User: The target is antibiotic biosynthesis monooxygenase from Microbulbifer: MVHLFLRGNVKDFNAWYKVFTEFMPKLKQMGATTTSVYREINNHRDVTVIHEFASKEDAIKYVNNPEVQEVRNQAGVLAPPQVWYTEIQ
The starting design is an 84-residue minibinder: MKMLRFIIKDKNGKEILEAIIFKEGDTPDELARRLLIIYLGYLFRKGEPISDERRAEILENFKKVIKEVDLDKSEKQEITVQLR

This is the structural model for those sequences.
């Protein structure tokens, strides 16, 4: 099991959150078994999303999926997110 | 789907992190581990190392707090966790 982290800056958190939650059913279809979000209390535009995937290959396919990239643009993600993977349980 | 909002406070009671977990049939232990992964990600961003012993202490604290919550009570819940 792999944890995918995506950290990025968003134009507006509330607008991002609305688009993100509307897209979540498709995330499950792409293999994201869990979803979590965090931010620092005083930095609401610096957002980190965490997903679990069965494999790193599935997580990479998700990250590179053009529909996912388009949804990030619609949600107001300002630049390509920082991405990393971990296997910590 | 149920949404859990966690506010983590440092040892001095200062709120440092907001985490949103979208619950997917998790047990309390599974939720505690998901919250730990979020907190470890936060520490990684800060460049703050953490010992295995300290990690285990935090996980047990998260488990204790989460087990006291009726996770099926409502669609949205807010939980505050004080680091020790």
């Amino acid at each position: 099991m792999v944890h995918l982290f995506l950290r990025g800056n968003v134009k507006d958190f509330n607008a991002w959150y609305k688009v993100f939650t509307e897209f979540m059913p498709k995330l499950k279809q792409m293999g994201a078994t869990t979803t979590s979000v965090y931010r620092e209390i005083n930095n609401h535009r610096d957002v980190t999303v965490i997903h679990e995937f069965a494999s790193k290959e599935d997580a990479i396919k998700y990250v590179n999926n053009p529909e996912v990239q388009e949804v990030r643009n619609q949600a107001g993600v300002l630049a390509p997110p920082q991405v990393w993977y971990t296997e910590i349980q | 789907m149920k949404m859990l909002r966690f506010i983590i406070k440092d040892k001095n009671g200062k709120e440092i992190l907001e985490a949103i977990i979208f619950k997917e049939g998790d047990t309390p232990d599974e939720l505690a581990r998901r919250l730990l992964i979020i907190y470890l990600g936060y520490l990684f961003r800060k460049g703050e190392p953490i010992s295995d012993e300290r990690r285990a202490e935090i996980l047990e604290n998260f488990k204790k707090v989460i087990k006291e919550v009726d996770l099926d009570k409502s669609e949205k819940q807010e939980i505050t966790v004080q680091l020790r």
Where do they meet?

Expert: The binder's second strand pairs with the target strand at T35, V37 and R39, beside target helix residues Y17, T21 and M24. The binder's first helix lies across the target's sheet around Y38. Every structure here, and every gain, loss or tie, is computed rather than measured.

User: As a first step, does the mutation M3E make a better or a worse binder?

Expert: A better one, by prediction. On the binder's first strand, methionine only grazes target Y17, whereas glutamate rests against it and forms a hydrogen bond, which may explain the gain. Binder I20 also meets that tyrosine now. M3E enters the running best.

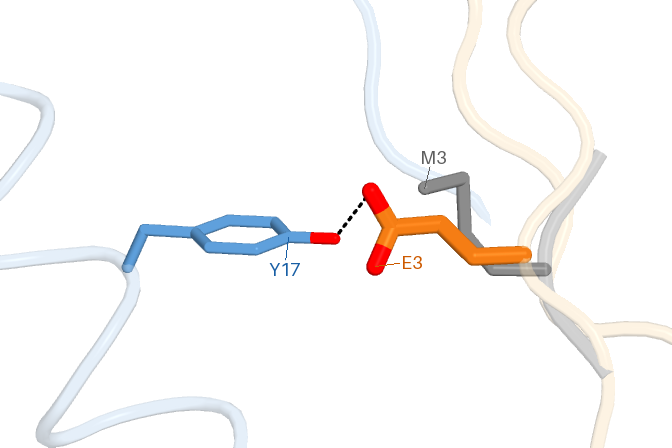
M3E beside target Y17, with the old side chain gray, the new one orange and target residues blue. The close-ups each come from a single predicted structure, whose polar contacts are dashed; the description keeps to bonds found in a majority of the models.

User: How would I21S change engagement with the target?

Expert: It greatly weakens predicted engagement. Either residue at this second-strand position only brushes target T35 and S36, but binder E3 loses its packing against target Y17, and binder R34 its hydrogen bond to the target's T35 backbone. Isoleucine may support the binder's own fold.

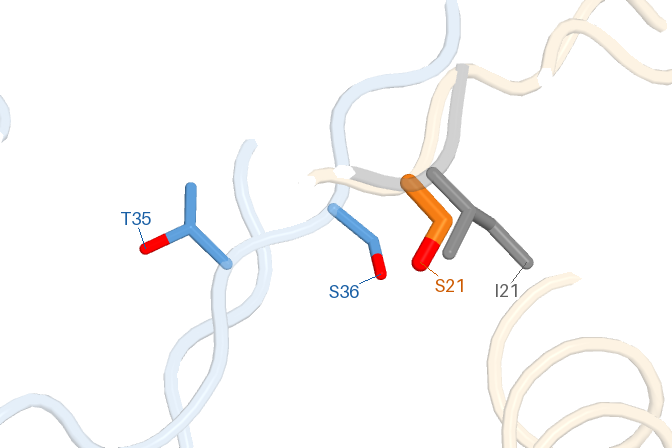
I21S near target T35 and S36.

User: Describe how the E18L variant binds compared with the running best.

Expert: It is predicted to bind far more weakly. In the second strand, E18 holds target R39 through backbone pairing, packing and a salt bridge. Leucine cannot supply the charge, a plausible cause, though the variant cannot be placed reliably.

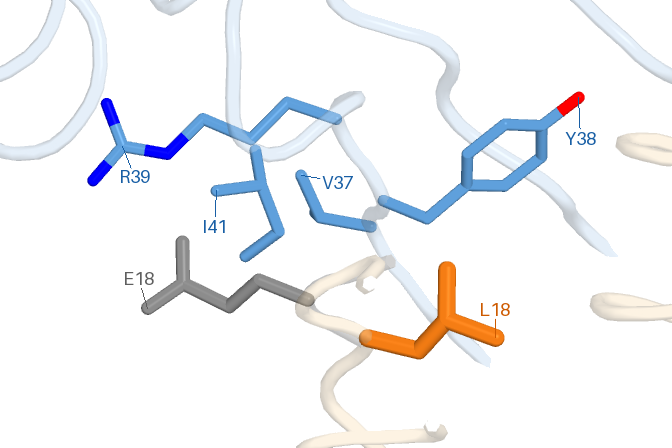
E18L laid onto the earlier design's pose, with target V37, Y38, R39 and I41.

User: In the model, does R33E tighten or loosen the complex?

Expert: Neither; the modelled complex is about as tight. From the first helix, arginine just skims target Q89, and glutamate finds no lasting partner, so charge seems to matter little here. R33 stays.

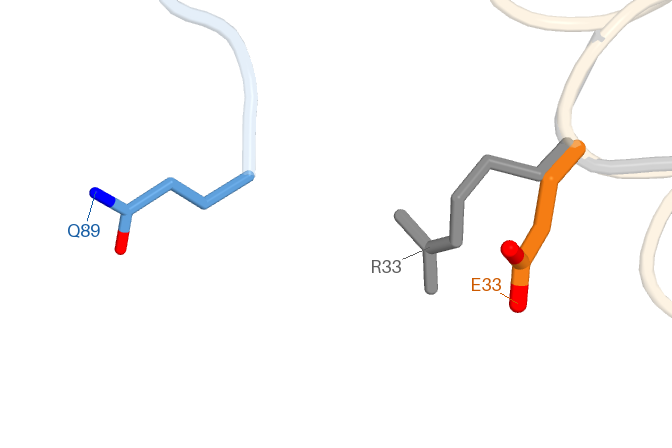
R33E near target Q89.

User: Is F44M expected to enhance or reduce affinity?

Expert: It is expected to do neither. Phenylalanine and methionine both lack a persistent target contact at this first-helix position, which fits the tie. F44 stays.

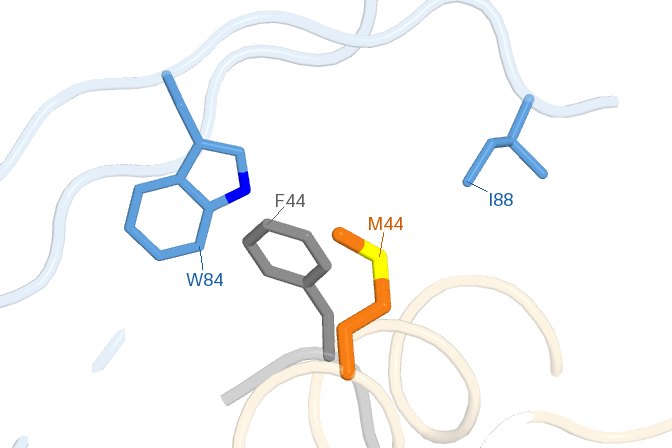
F44M with target W84 and I88.

User: Would you expect Y42N to help the binder engage?

Expert: No, it should hinder engagement. On the first helix, Y42 lies against target Y38 and E40, and its backbone hydrogen-bonds to Y38. Asparagine keeps only the packing with Y38, perhaps being too short to cover both residues.

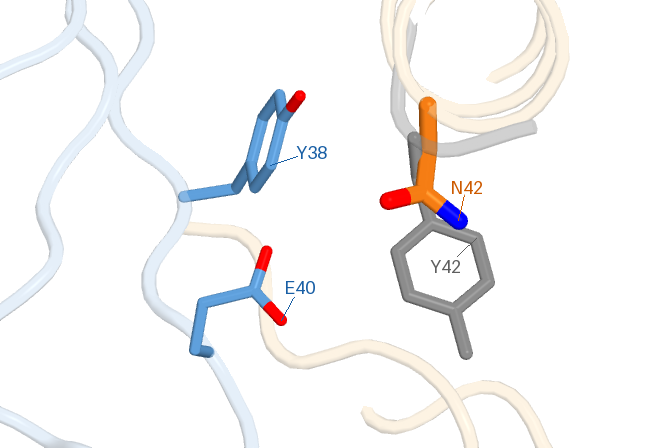
Y42N beside target Y38 and E40.

User: Does I20D give a better or a worse binder?

Expert: A far worse one, in the prediction. I20 pairs its backbone with target V37 and leans on target Y17. The aspartate variant has no trustworthy placement; a charged residue that suits strands poorly probably fits badly beside this aromatic surface.

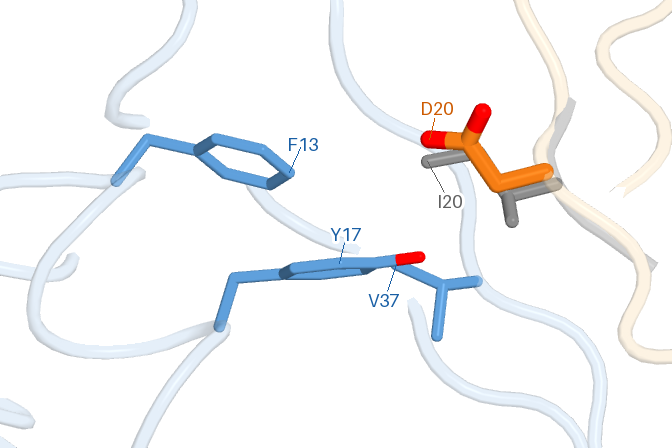
I20D with target F13, Y17 and V37.

User: How would M1F change engagement?

Expert: It leaves predicted engagement about level. Either side chain at the binder's N-terminus touches target M24. Binder I38 loses contact with target I50, and binder Y42 with target E40, at no evident net cost. M1 stays.

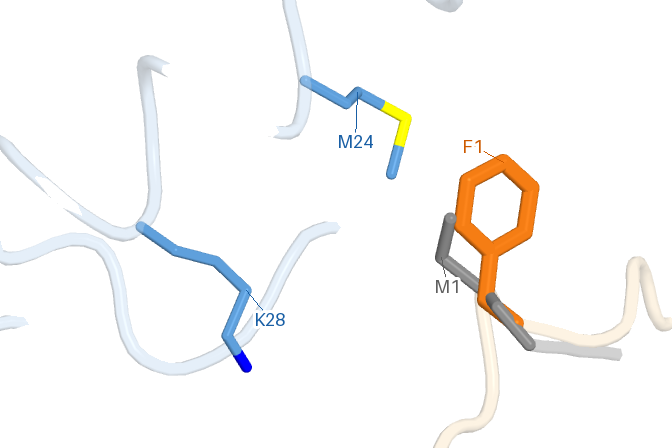
M1F near target M24 and K28.

User: Describe how I20Y binds compared with the running best.

Expert: It is predicted to bind about as well. Tyrosine preserves the pairing with target V37 and the contact with Y17, and also reaches target F13. There seems to be room for a ring but no reward for it, so I20 stays.

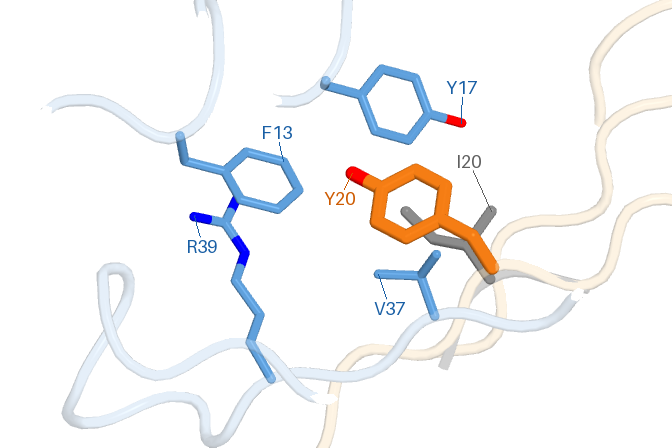
I20Y among target F13, Y17, V37 and R39.

User: Does F22T tighten or loosen the modelled complex?

Expert: It loosens the modelled complex greatly. From the second strand, F22 nestles among target Y17, T21, M24 and T35 and pairs with the T35 backbone. Threonine makes only glancing contacts and loses that pairing. Binder M1, L17 and I38 lose contacts too, although I20 gains target F13. The ring appears to be an anchor.

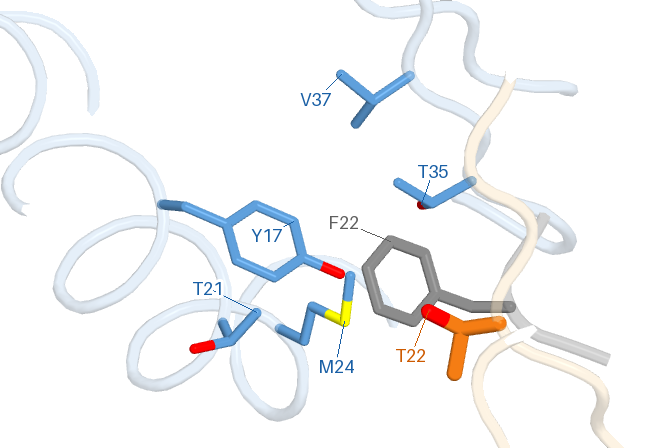
F22T with target Y17, T21, M24, T35 and V37.

User: Is R45N expected to be affinity-enhancing or affinity-reducing?

Expert: It is expected to be strongly enhancing. On the first helix, R45 forms salt bridges with target E40 and D46 but crowds the positive charge of target R7. Asparagine gives up the bridges, still touches R7, keeps a hydrogen bond to target T48 and adds one to Y38. Binder F44 also settles against target W84. Relieved repulsion and a closer fit plausibly outweigh the lost bridges. This step adds R45N to M3E in the running best.

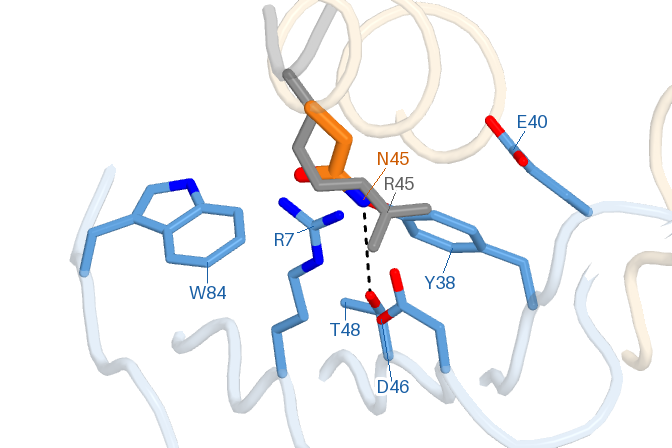
R45N among target R7, Y38, E40, D46, T48 and W84.

User: Would you expect G41A to help?

Expert: No, it is predicted to hinder engagement. The backbone of G41, in the first helix, hydrogen-bonds to target Y38. Alanine trades that bond for packing against target F5 and Y38, and binder F44 leaves target W84. Even a methyl group may disturb how the helix sits.

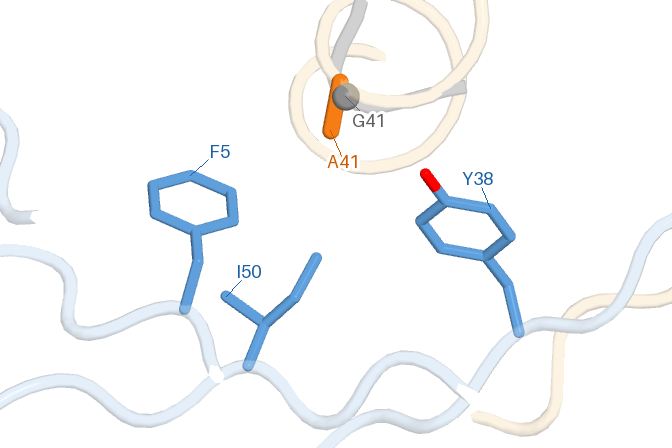
G41A with target F5, Y38 and I50.

User: Does E18V make the binder better or worse?

Expert: Far worse, by prediction, with no dependable bound structure. Valine generally suits strands, yet like leucine it cannot form the salt bridge to target R39, which suggests that glutamate's charge matters.

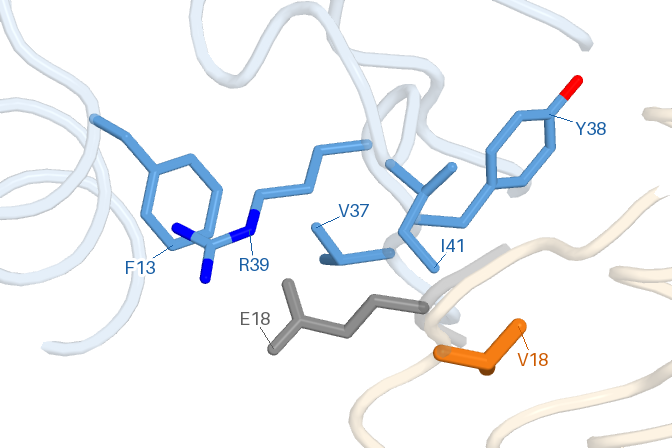
E18V with target F13, V37, Y38, R39 and I41.

User: How would Y42L change engagement?

Expert: It sharply weakens predicted engagement. Leucine touches target Y38 but loses the backbone hydrogen bond to it and the contact with target E40. Binder K46 loses its salt bridge to E40, and binder I16 its pairing with target I41. Together with Y42N, this suggests that tyrosine's size and shape count.

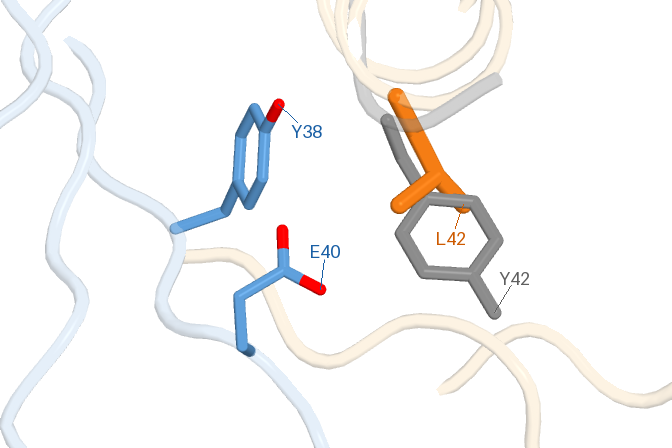
Y42L beside target Y38 and E40.

User: Describe how I16Q binds relative to the running best.

Expert: It binds more weakly in the model. I16 extends the strand pairing to target I41, while glutamine only brushes target E40 and I41. The binder helix also loses its backbone hydrogen bonds to target Y38 and its salt bridge to E40. Isoleucine may hold this end of the strand in place.

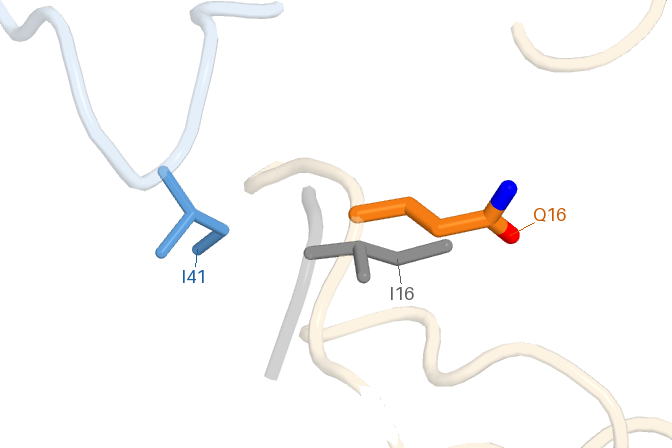
I16Q beside target I41.

User: In the model, does I20E tighten or loosen the complex?

Expert: It loosens the modelled complex greatly. Glutamate keeps the contacts with target V37 and Y17 and even adds a hydrogen bond to Y17, so local contacts do not explain the drop. Elsewhere, binder I16 unpairs from target I41, and binder R5 nears the like-charged target R39. As with aspartate, partly burying a negative charge may be costly.

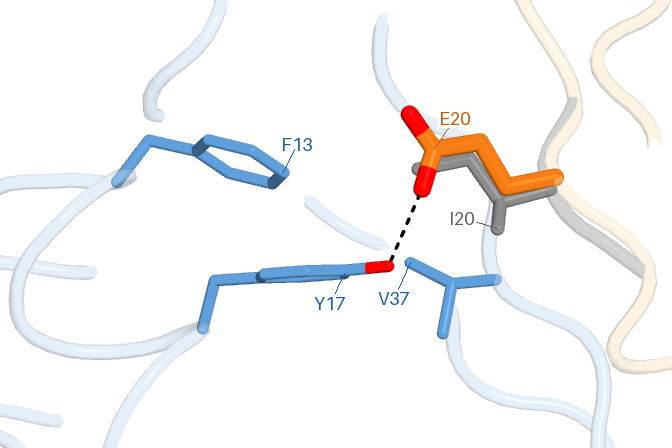
I20E with target F13, Y17 and V37.

User: Which design is best overall?

Expert: The one carrying M3E and R45N: MKELRFIIKDKNGKEILEAIIFKEGDTPDELARRLLIIYLGYLFNKGEPISDERRAEILENFKKVIKEVDLDKSEKQEITVQLR
It is predicted to bind far better than the start, and its interface is modelled with confidence.

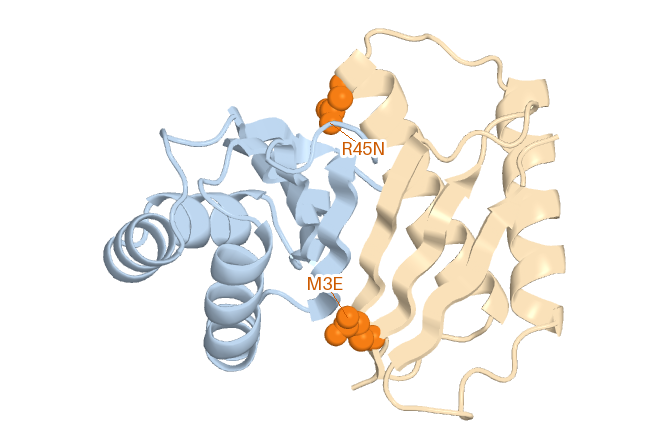
The whole final complex, with the target pale blue, the binder pale orange, and the M3E and R45N side chains as orange spheres.

User: What does this target want from a binder?

Expert: The predictions favor a strand whose positions 16, 18, 20 and 22 pair with target I41, R39, V37 and T35. They prefer isoleucine at 16, glutamate at 18 for the salt bridge, isoleucine or tyrosine at 20, and phenylalanine at 22 against the target's helix. Binder I21 seems to support this strand, and glutamate at 3 adds a hydrogen bond to target Y17.

On the binder's helix, they favor glycine at 41, tyrosine at 42 and neutral asparagine at 45, all around target Y38. Binder positions 1, 33 and 44 tolerate the mutations tried. The predictions argue against a nonpolar residue at 18, an acid at 20, a small side chain at 22, extra bulk at 41, losing the ring at 42 and a positive charge beside target R7.